# A helical minibinder against a Shewanella GlyGly-CTERM protein

A tyrosine in an aspartate-rich loop marked the binding site on the target, a GlyGly-CTERM sorting domain-containing protein from Shewanella. Every structure and outcome described here came from computation, and none was measured.

Target sequence: MASTSQYEDATMKTPFQGTLSSLSIKTLMAAMMLAGSAAYASADTLTGSPIGAPMVSAVGTQLSDKPDSSRYVDDAMASELKARVQQIQAVAAEPKTREQVAAQKETSAKLQRSRQQSYGVYHEFSFYNAFARLFEDRDYDGFHRSFSVTFDADVYSNYPDESVPVYAELYLSRNGGDWVRYFTTETFYIRGANELDDYEVLTTLAQGYGTDHYDVLIDLYEVGYSDIVATISSDDTNDLYALPLESANYDTEEVVIDVEGGGSLGAGALALLALGACLRRRERK

Starting binder: MPTYEELEARANELRKIALRLRREFYAAKDSGNYSPEMEADYDARNYPLLRERERVKMEMDRL

Structure prediction before any mutation:
Amino acid sequence: MASTSQYEDATMKTPFQGTLSSLSIKTLMAAMMLAGSAAYASADTLTGSPIGAPMVSAVGTQLSDKPDSSRYVDDAMASELKARVQQIQAVAAEPKTREQVAAQKETSAKLQRSRQQSYGVYHEFSFYNAFARLFEDRDYDGFHRSFSVTFDADVYSNYPDESVPVYAELYLSRNGGDWVRYFTTETFYIRGANELDDYEVLTTLAQGYGTDHYDVLIDLYEVGYSDIVATISSDDTNDLYALPLESANYDTEEVVIDVEGGGSLGAGALALLALGACLRRRERK
Amino acid sequence: MPTYEELEARANELRKIALRLRREFYAAKDSGNYSPEMEADYDARNYPLLRERERVKMEMDRL
Repeated sequence: MASTSQYEDATMKTPFQGTLSSLSIKTLMAAMMLAGSAAYASADTLTGSPIGAPMVSAVGTQLSDKPDSSRYVDDAMASELKARVQQIQAVAAEPKTREQVAAQKETSAKLQRSRQQSYGVYHEFSFYNAFARLFEDRDYDGFHRSFSVTFDADVYSNYPDESVPVYAELYLSRNGGDWVRYFTTETFYIRGANELDDYEVLTTLAQGYGTDHYDVLIDLYEVGYSDIVATISSDDTNDLYALPLESANYDTEEVVIDVEGGGSLGAGALALLALGACLRRRERK
Repeated sequence: MPTYEELEARANELRKIALRLRREFYAAKDSGNYSPEMEADYDARNYPLLRERERVKMEMDRL
């Protein structure tokens, strides 16, 4: 009784997106085990599976000014950011786990081990901060398909005016799962603890990202080396935690559930659509 | 009405709780102690934390 309203709020029309309370989820799970149900199938594990390979449109830019760190931007800023990323062609995200990426870099370093030595140069790297902003929620369901990540990386060097070439690997974690890479920046340069050297990555999730809350992790690498030299993530800051994201054309289940429905959703696999929204997304509206 | 500093402290408390929950679940999963019931319990405990952390962040942004 106490959670009835919550359960009713999950009314069905959100067959996707883990919206249930803890009690509701346990009750729903039990019912599903006893009856088997498409509704729950669209709630968690099945909707968690990406449809199609992950693809993103992403671009990195070094900034001269630090943007406001508020997660939700106003309409004018959202339009500006959207215009900047809309020009970028979507490409495969090369979705490897953080561990797979590290292993590949270590293997490559072993193959090239006899080439480089860096005598007398000392670099210590850190992140001063990082944050994310959300700017494209096409169906106004609270889940965005476009976001930015801004970070400020610093280096301490025994040559204080040295510009150091670096790049970053950026990862998303869906609901606390594995860190999966979504973008690798181009090389950029940092010098000292200059807080005016912010780097911003704008991203639109084109496909392959289920509707959920995602965390961000950023690994910094120095060009020419295979070791991670600094990391910042949702473990360190609330500003990288639980971004409500979804890809643009994630769900075509409307076609599945009630084709005649074309929009329906409602019934079975559809539900899902149930998504009613599923349905036709434009998907999941 | 909470201040920005009170909201930030709440967010940090929730972050610590959520991270401990996540670490415990994935450590068990990686050691072979996994079942669908454990994952359902993790989801049931984790999603309310996500919603509350999102709510707190939205309030902080309004200040």

The binder's first helix lay against target Asp235, Asn238 and the Gly176 loop, while its second ran from target Asn175 past Tyr241 to Tyr72. In each round, a script made substitutions in the working design, meaning the best binder so far, and the variant was compared with it.

## The helices along the target's loops

Round 1 introduced A44P and E54P into the second helix. Binder Ala44 had no steady partner, while Glu54 hydrogen-bonded to target Tyr72. Predicted binding was greatly reduced, and no reliable pose emerged. Proline cannot donate a backbone hydrogen bond, so the pair probably disrupted the helix.

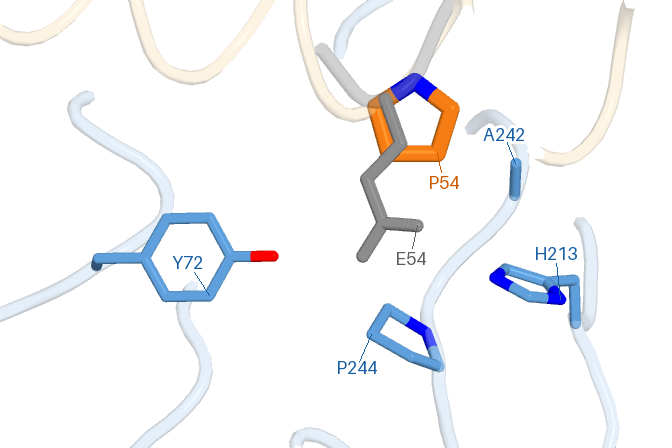
E54P overlaid on the earlier pose near target Tyr72 and His213, with the old side chain gray, the new one orange and target residues blue. Throughout, dashed lines are the polar contacts of just the one model drawn; the text follows the consensus of the predictions, so the two can differ.

Round 2 tried Y26M and Y42W. Binder Tyr26 rested on target Gly176 and Gly177, hydrogen-bonding to the latter's backbone, and Tyr42 bonded to the backbone of target Asn175. The variant ranked worse and could not be placed confidently. Both replacements lacked the hydroxyl that may have suited this loop's exposed backbone.

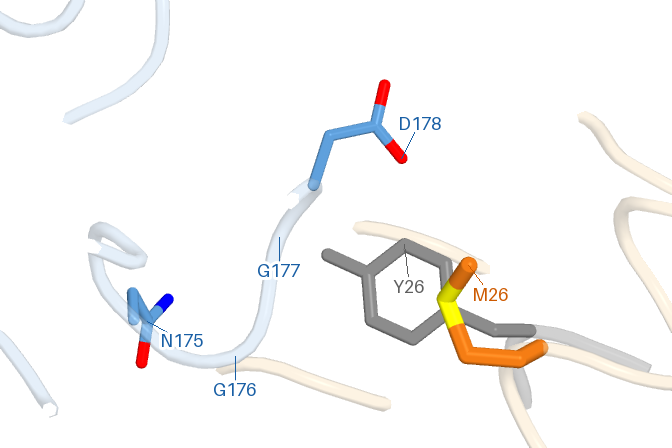
Y26M overlaid on the earlier pose beside target Asn175, Gly176 and Gly177.

Round 3 paired R15I with R22K. Binder Arg15 hydrogen-bonded to target Asn238 and the Asp235 backbone, while Arg22 formed salt bridges with target Asp215 and Asp235. The pair was predicted to diminish binding sharply, leaving no dependable pose. Isoleucine's side chain cannot hydrogen-bond, and lysine keeps arginine's charge without its broad donor group, so either could have been responsible.

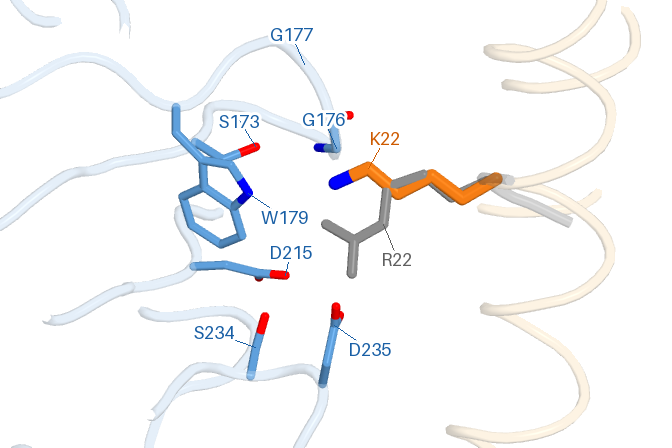
R22K overlaid on the earlier pose near target Gly176, Asp215 and Asp235.

## Around target Tyr241

Round 4 applied N12D, R53F and M58Y to the still unaltered starting binder. Its Asn12 hydrogen-bonded to target Asn238, Arg53 bonded to target Asn238 and Tyr241, and Met58 lay against target Tyr72. This combination ranked far better and became the working design.

In a shifted pose, Phe53 packed against target Asn238, Tyr241 and Ala242, Tyr58 met target Tyr72, and Asp12 only grazed target Asn238. Binder Arg15 also gained contacts with target Tyr241 and the Ser234 backbone. Aromatic rings plausibly suited the target's tyrosines better than flexible chains did, though no single substitution could be credited.

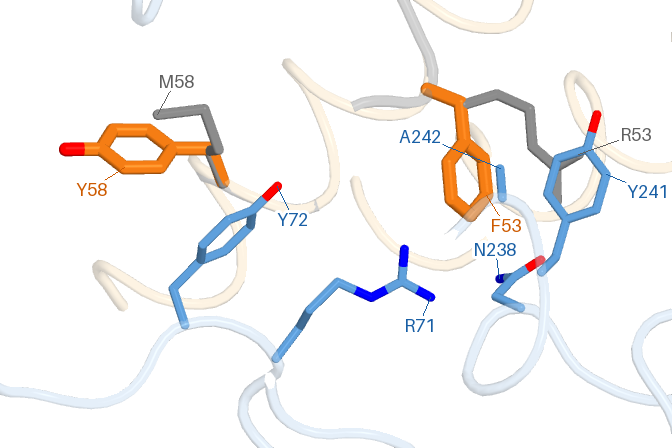
R53F and M58Y near target Tyr72 and Tyr241, with the old binder overlaid on the new pose.

Round 5 combined L19A, E52F and R55L. Binder Leu19 now leaned on target Tyr241, whereas Glu52 and Arg55 had no lasting contacts. Predicted binding was reduced. None of the replacements engaged the target steadily, suggesting that alanine was too short to cover the tyrosine.

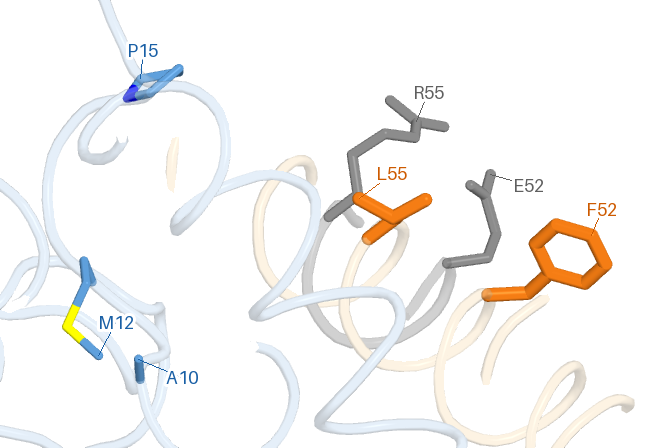
E52F and R55L with target Ala10, Met12 and Pro15.

In round 6, L49K changed a residue without a steady partner, and F53V replaced the ring lying on target Asn238, Tyr241 and Ala242. The pair was computed to be strongly unfavorable. Val53 reached only target Tyr241, and Lys49 stayed unengaged. Lost packing was a likely cause, perhaps compounded by valine's poor fit in helices.

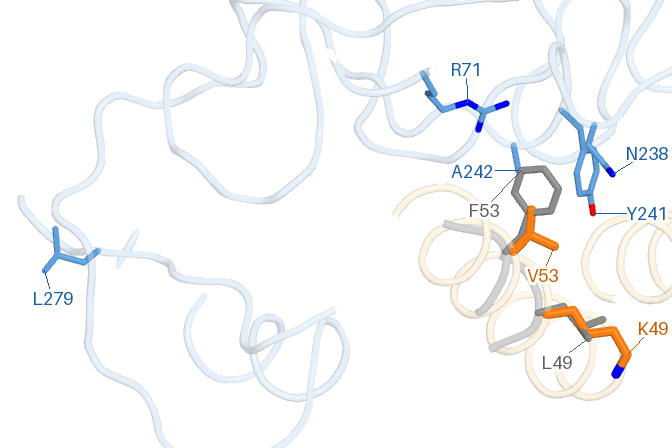
F53V and L49K with target Asn238, Tyr241 and Ala242.

## Target Asp215 and the binder's periphery

Round 7 brought R22E, D43E and R51L. Of the original binder residues, only Arg22 held steady contacts, touching target Gly176 and pairing with Asp215. The variant ranked far worse, with no trustworthy pose. Placing a negative charge opposite the aspartate probably turned attraction into repulsion.

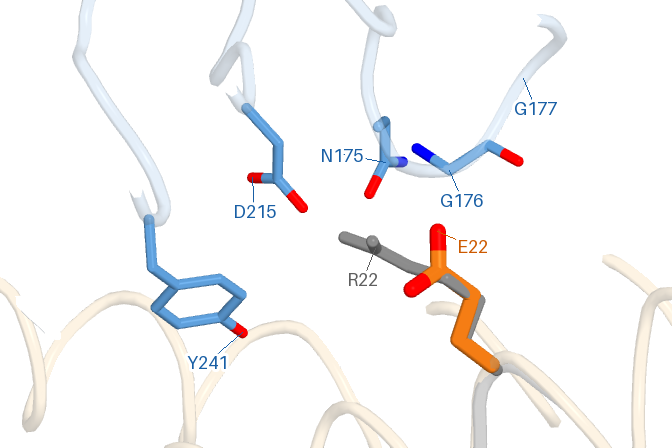
R22E overlaid on the earlier pose near target Gly176 and Asp215.

Round 8 made E6D, K29M and E52F, all at positions lacking stable contacts. Predicted binding was essentially unchanged, so none was kept. Although the pose differed, the new residues found no steady partners. Tolerance of E52F here made it a less likely explanation for round 5.

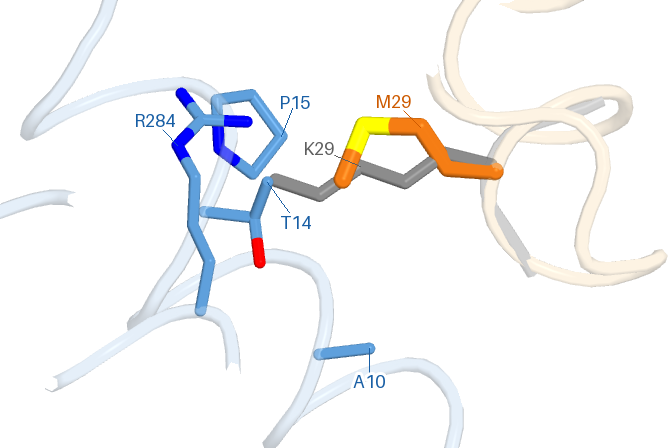
K29M near target Thr14 and Pro15, with the old binder overlaid on the new pose.

Round 9 tested P2M near the binder's amino terminus and I17Q in its first helix, neither site being in regular contact. The variant ranked about the same and was set aside. Both replacements stayed unengaged, consistent with a minor role for these positions.

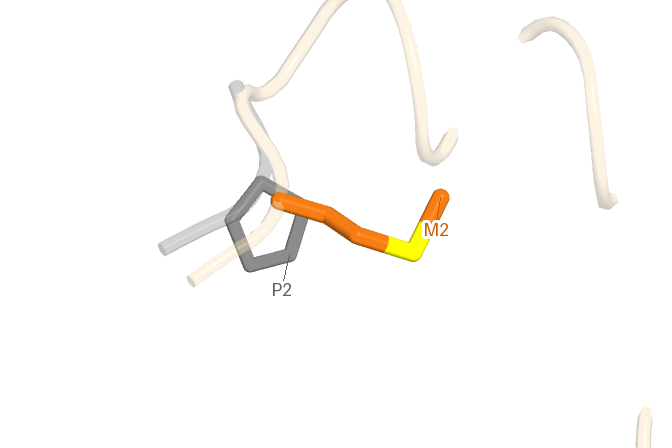
P2M, with the old binder overlaid on the new pose and no target residue close enough to draw.

## Target His213, Pro244 and the Tyr72 loop

Round 10 introduced E54L and D61S. Binder Glu54 by now hydrogen-bonded to target His213, while Asp61 lay along target Ser70 to Tyr72, bonding to the backbone. The pair was predicted to boost binding and was carried forward.

Leu54 packed against target Pro244, and Ser61 preserved the hydrogen bonds to the backbone of target Arg71 and Tyr72. As the pose shifted, binder Tyr47 settled against target His213 and binder Tyr26 bonded to the target Asn175 backbone. Leucine may have suited the nonpolar proline ring, and shedding negative charge may have helped at an acidic site, but the effects were not separated.

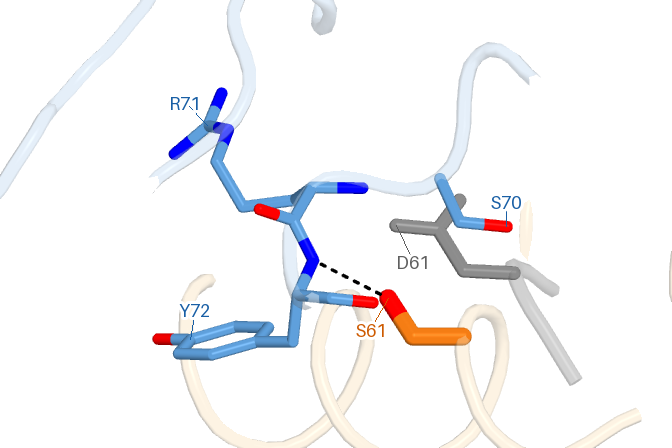
D61S beside target Ser70, Arg71 and Tyr72.

Round 11 tried A40L, Y42Q and L54I. Binder Ala40 had no steady partner, Tyr42 now just brushed target Asn175, and Leu54 touched target Pro244. Predicted binding was about unchanged, and the working design stood. Ile54 contacted target His213, Ala242 and Pro244, while Leu40 and Gln42 were unengaged. Position 54 apparently accepted either hydrophobic shape.

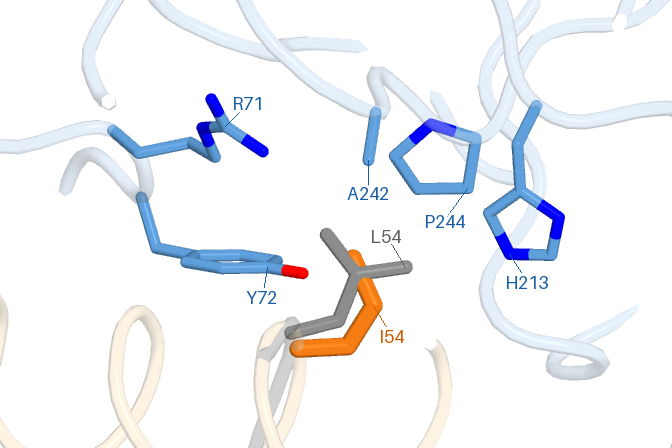
L54I near target His213, Ala242 and Pro244, with the old binder overlaid on the new pose.

Round 12 combined A18P, L54M and S61K. Binder Ala18 skimmed target Tyr241, Leu54 met target Pro244, and Ser61 bonded to the target Arg71 and Tyr72 backbone. Predicted binding was markedly reduced. Met54 packed against target His213 and Pro244, but Lys61 lost serine's hydrogen bonds. That loss, or strain from proline within the first helix, could explain the result.

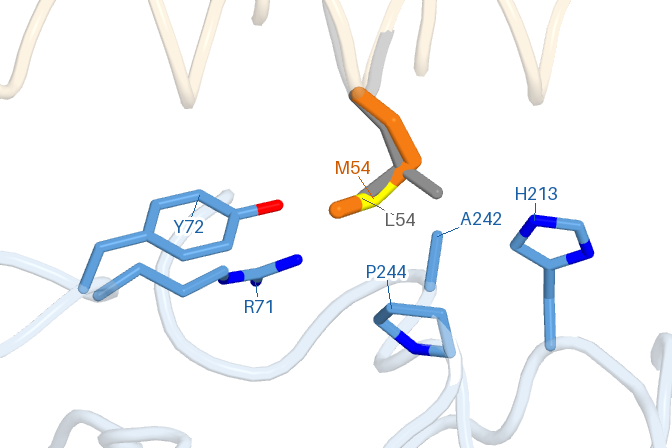
L54M near target His213 and Pro244, with the old binder overlaid on the new pose.

## The rim and center of the interface

Round 13 made Y4N and E39R. Binder Tyr4 lightly touched target Ser69, and Glu39 had no consistent contact. The pair was computed to be roughly neutral and was not retained. Asn4 lacked a partner and Arg39 only brushed target Asn175, probably too lightly to matter.

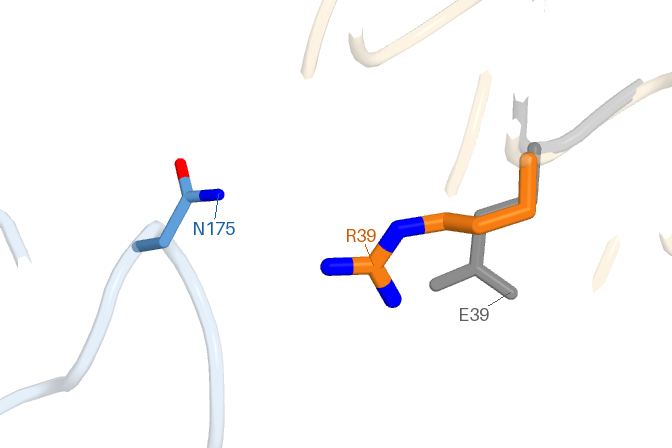
E39R near target Asn175, with the old binder overlaid on the new pose.

Round 14 placed K29W and E39H at positions without steady partners. The variant ranked about level with the working design, which stayed. Trp29 merely grazed target Lys13 and His39 remained free, so extra bulk here seemed to offer little.

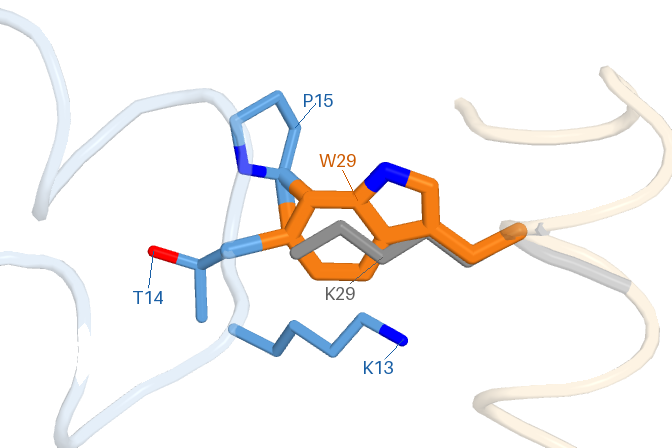
K29W near target Lys13, Thr14 and Pro15, with the old binder overlaid on the new pose.

Round 15 paired E39S, at an unengaged position, with F53L, at the ring covering target Asn238, Tyr241 and Ala242. The result was computed to be unfavorable. Ser39 found no partner, and Leu53, like valine earlier, retained only target Tyr241. Since position 39 had tolerated other residues, losing the ring was the likelier cause.

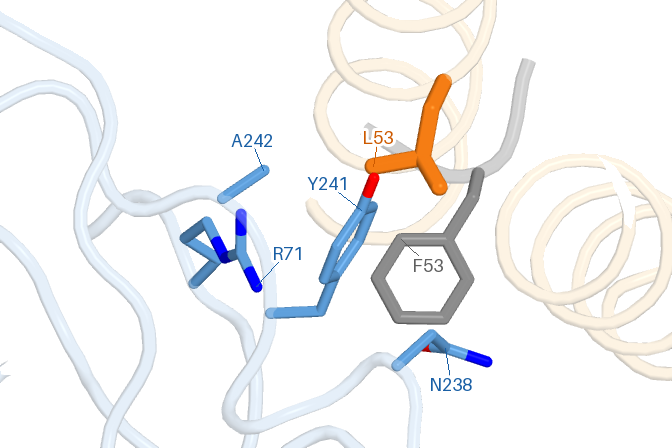
F53L beside target Asn238, Tyr241 and Ala242.

Round 16 tested D30Q and R51E. Binder Asp30 lacked a stable contact, and Arg51 only skimmed target Ala30 and Leu34. Predicted binding was effectively unchanged, and neither was adopted. The new side chains made no lasting contacts, which may explain why even a charge reversal was tolerated.

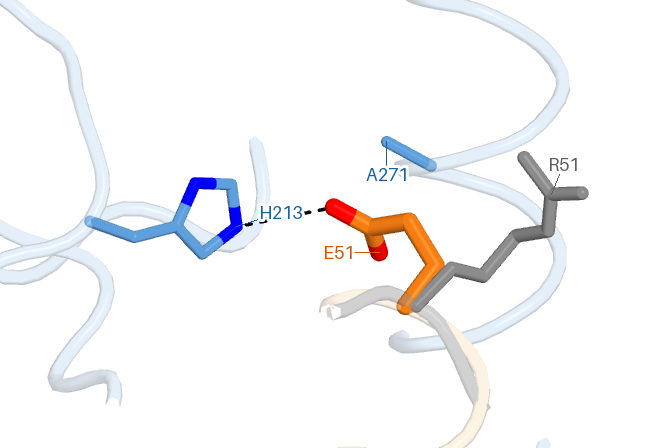
R51E with target His213 and Ala271, the old binder overlaid on the new pose.

Round 17 joined R15N, R22K and F53I. Binder Arg15 hydrogen-bonded to target Ser234, Asp235 and Asn238, Arg22 paired with target Asp215, and Phe53 covered the target Tyr241 patch. The variant ranked far worse and yielded no credible pose. Shrinking these side chains together probably weakened both polar anchoring and packing, in unknown proportions.

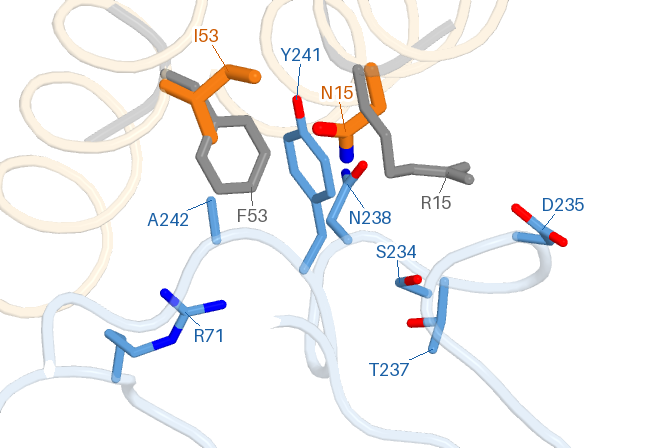
R15N and F53I overlaid on the earlier pose near target Asp235, Asn238 and Tyr241.

## The whole interface

The best design came from round 10. It carried N12D, R53F, E54L, M58Y and D61S, had a confidently predicted interface, and ranked far better than the start.

Final binder: MPTYEELEARADELRKIALRLRREFYAAKDSGNYSPEMEADYDARNYPLLREFLRVKYEMSRL

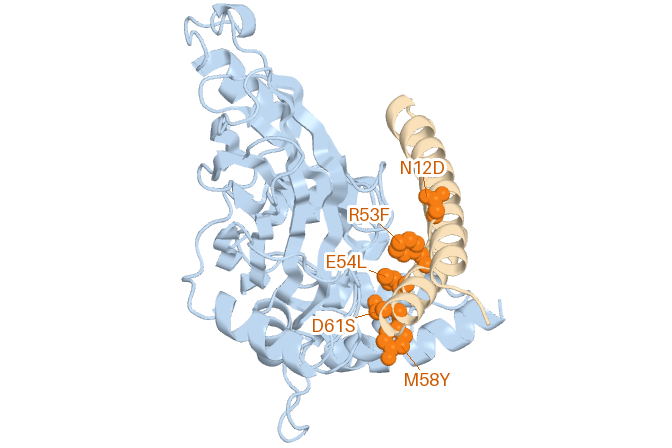
The final complex, with the target pale blue, the binder pale orange and side chains differing from the start as orange spheres.

The predictions favored arginine at binder positions 15 and 22, the first hydrogen-bonding to the target's Ser234 to Asn238 loop and the second pairing with target Asp215. Around target Tyr241, they favored phenylalanine at 53 and leucine at 19, alongside the untested binder Leu50. Leucine or isoleucine at 54 suited target Pro244, tyrosine at 58 and serine at 61 suited the target Tyr72 loop, and tyrosine at 26 suited the target Gly176 loop.

Because substitutions came in groups, these preferences remained inferences. The predictions argued against prolines within the helices, replacing either anchoring arginine, aliphatic residues at 53 and lysine at 61, and they showed little benefit from changing the periphery.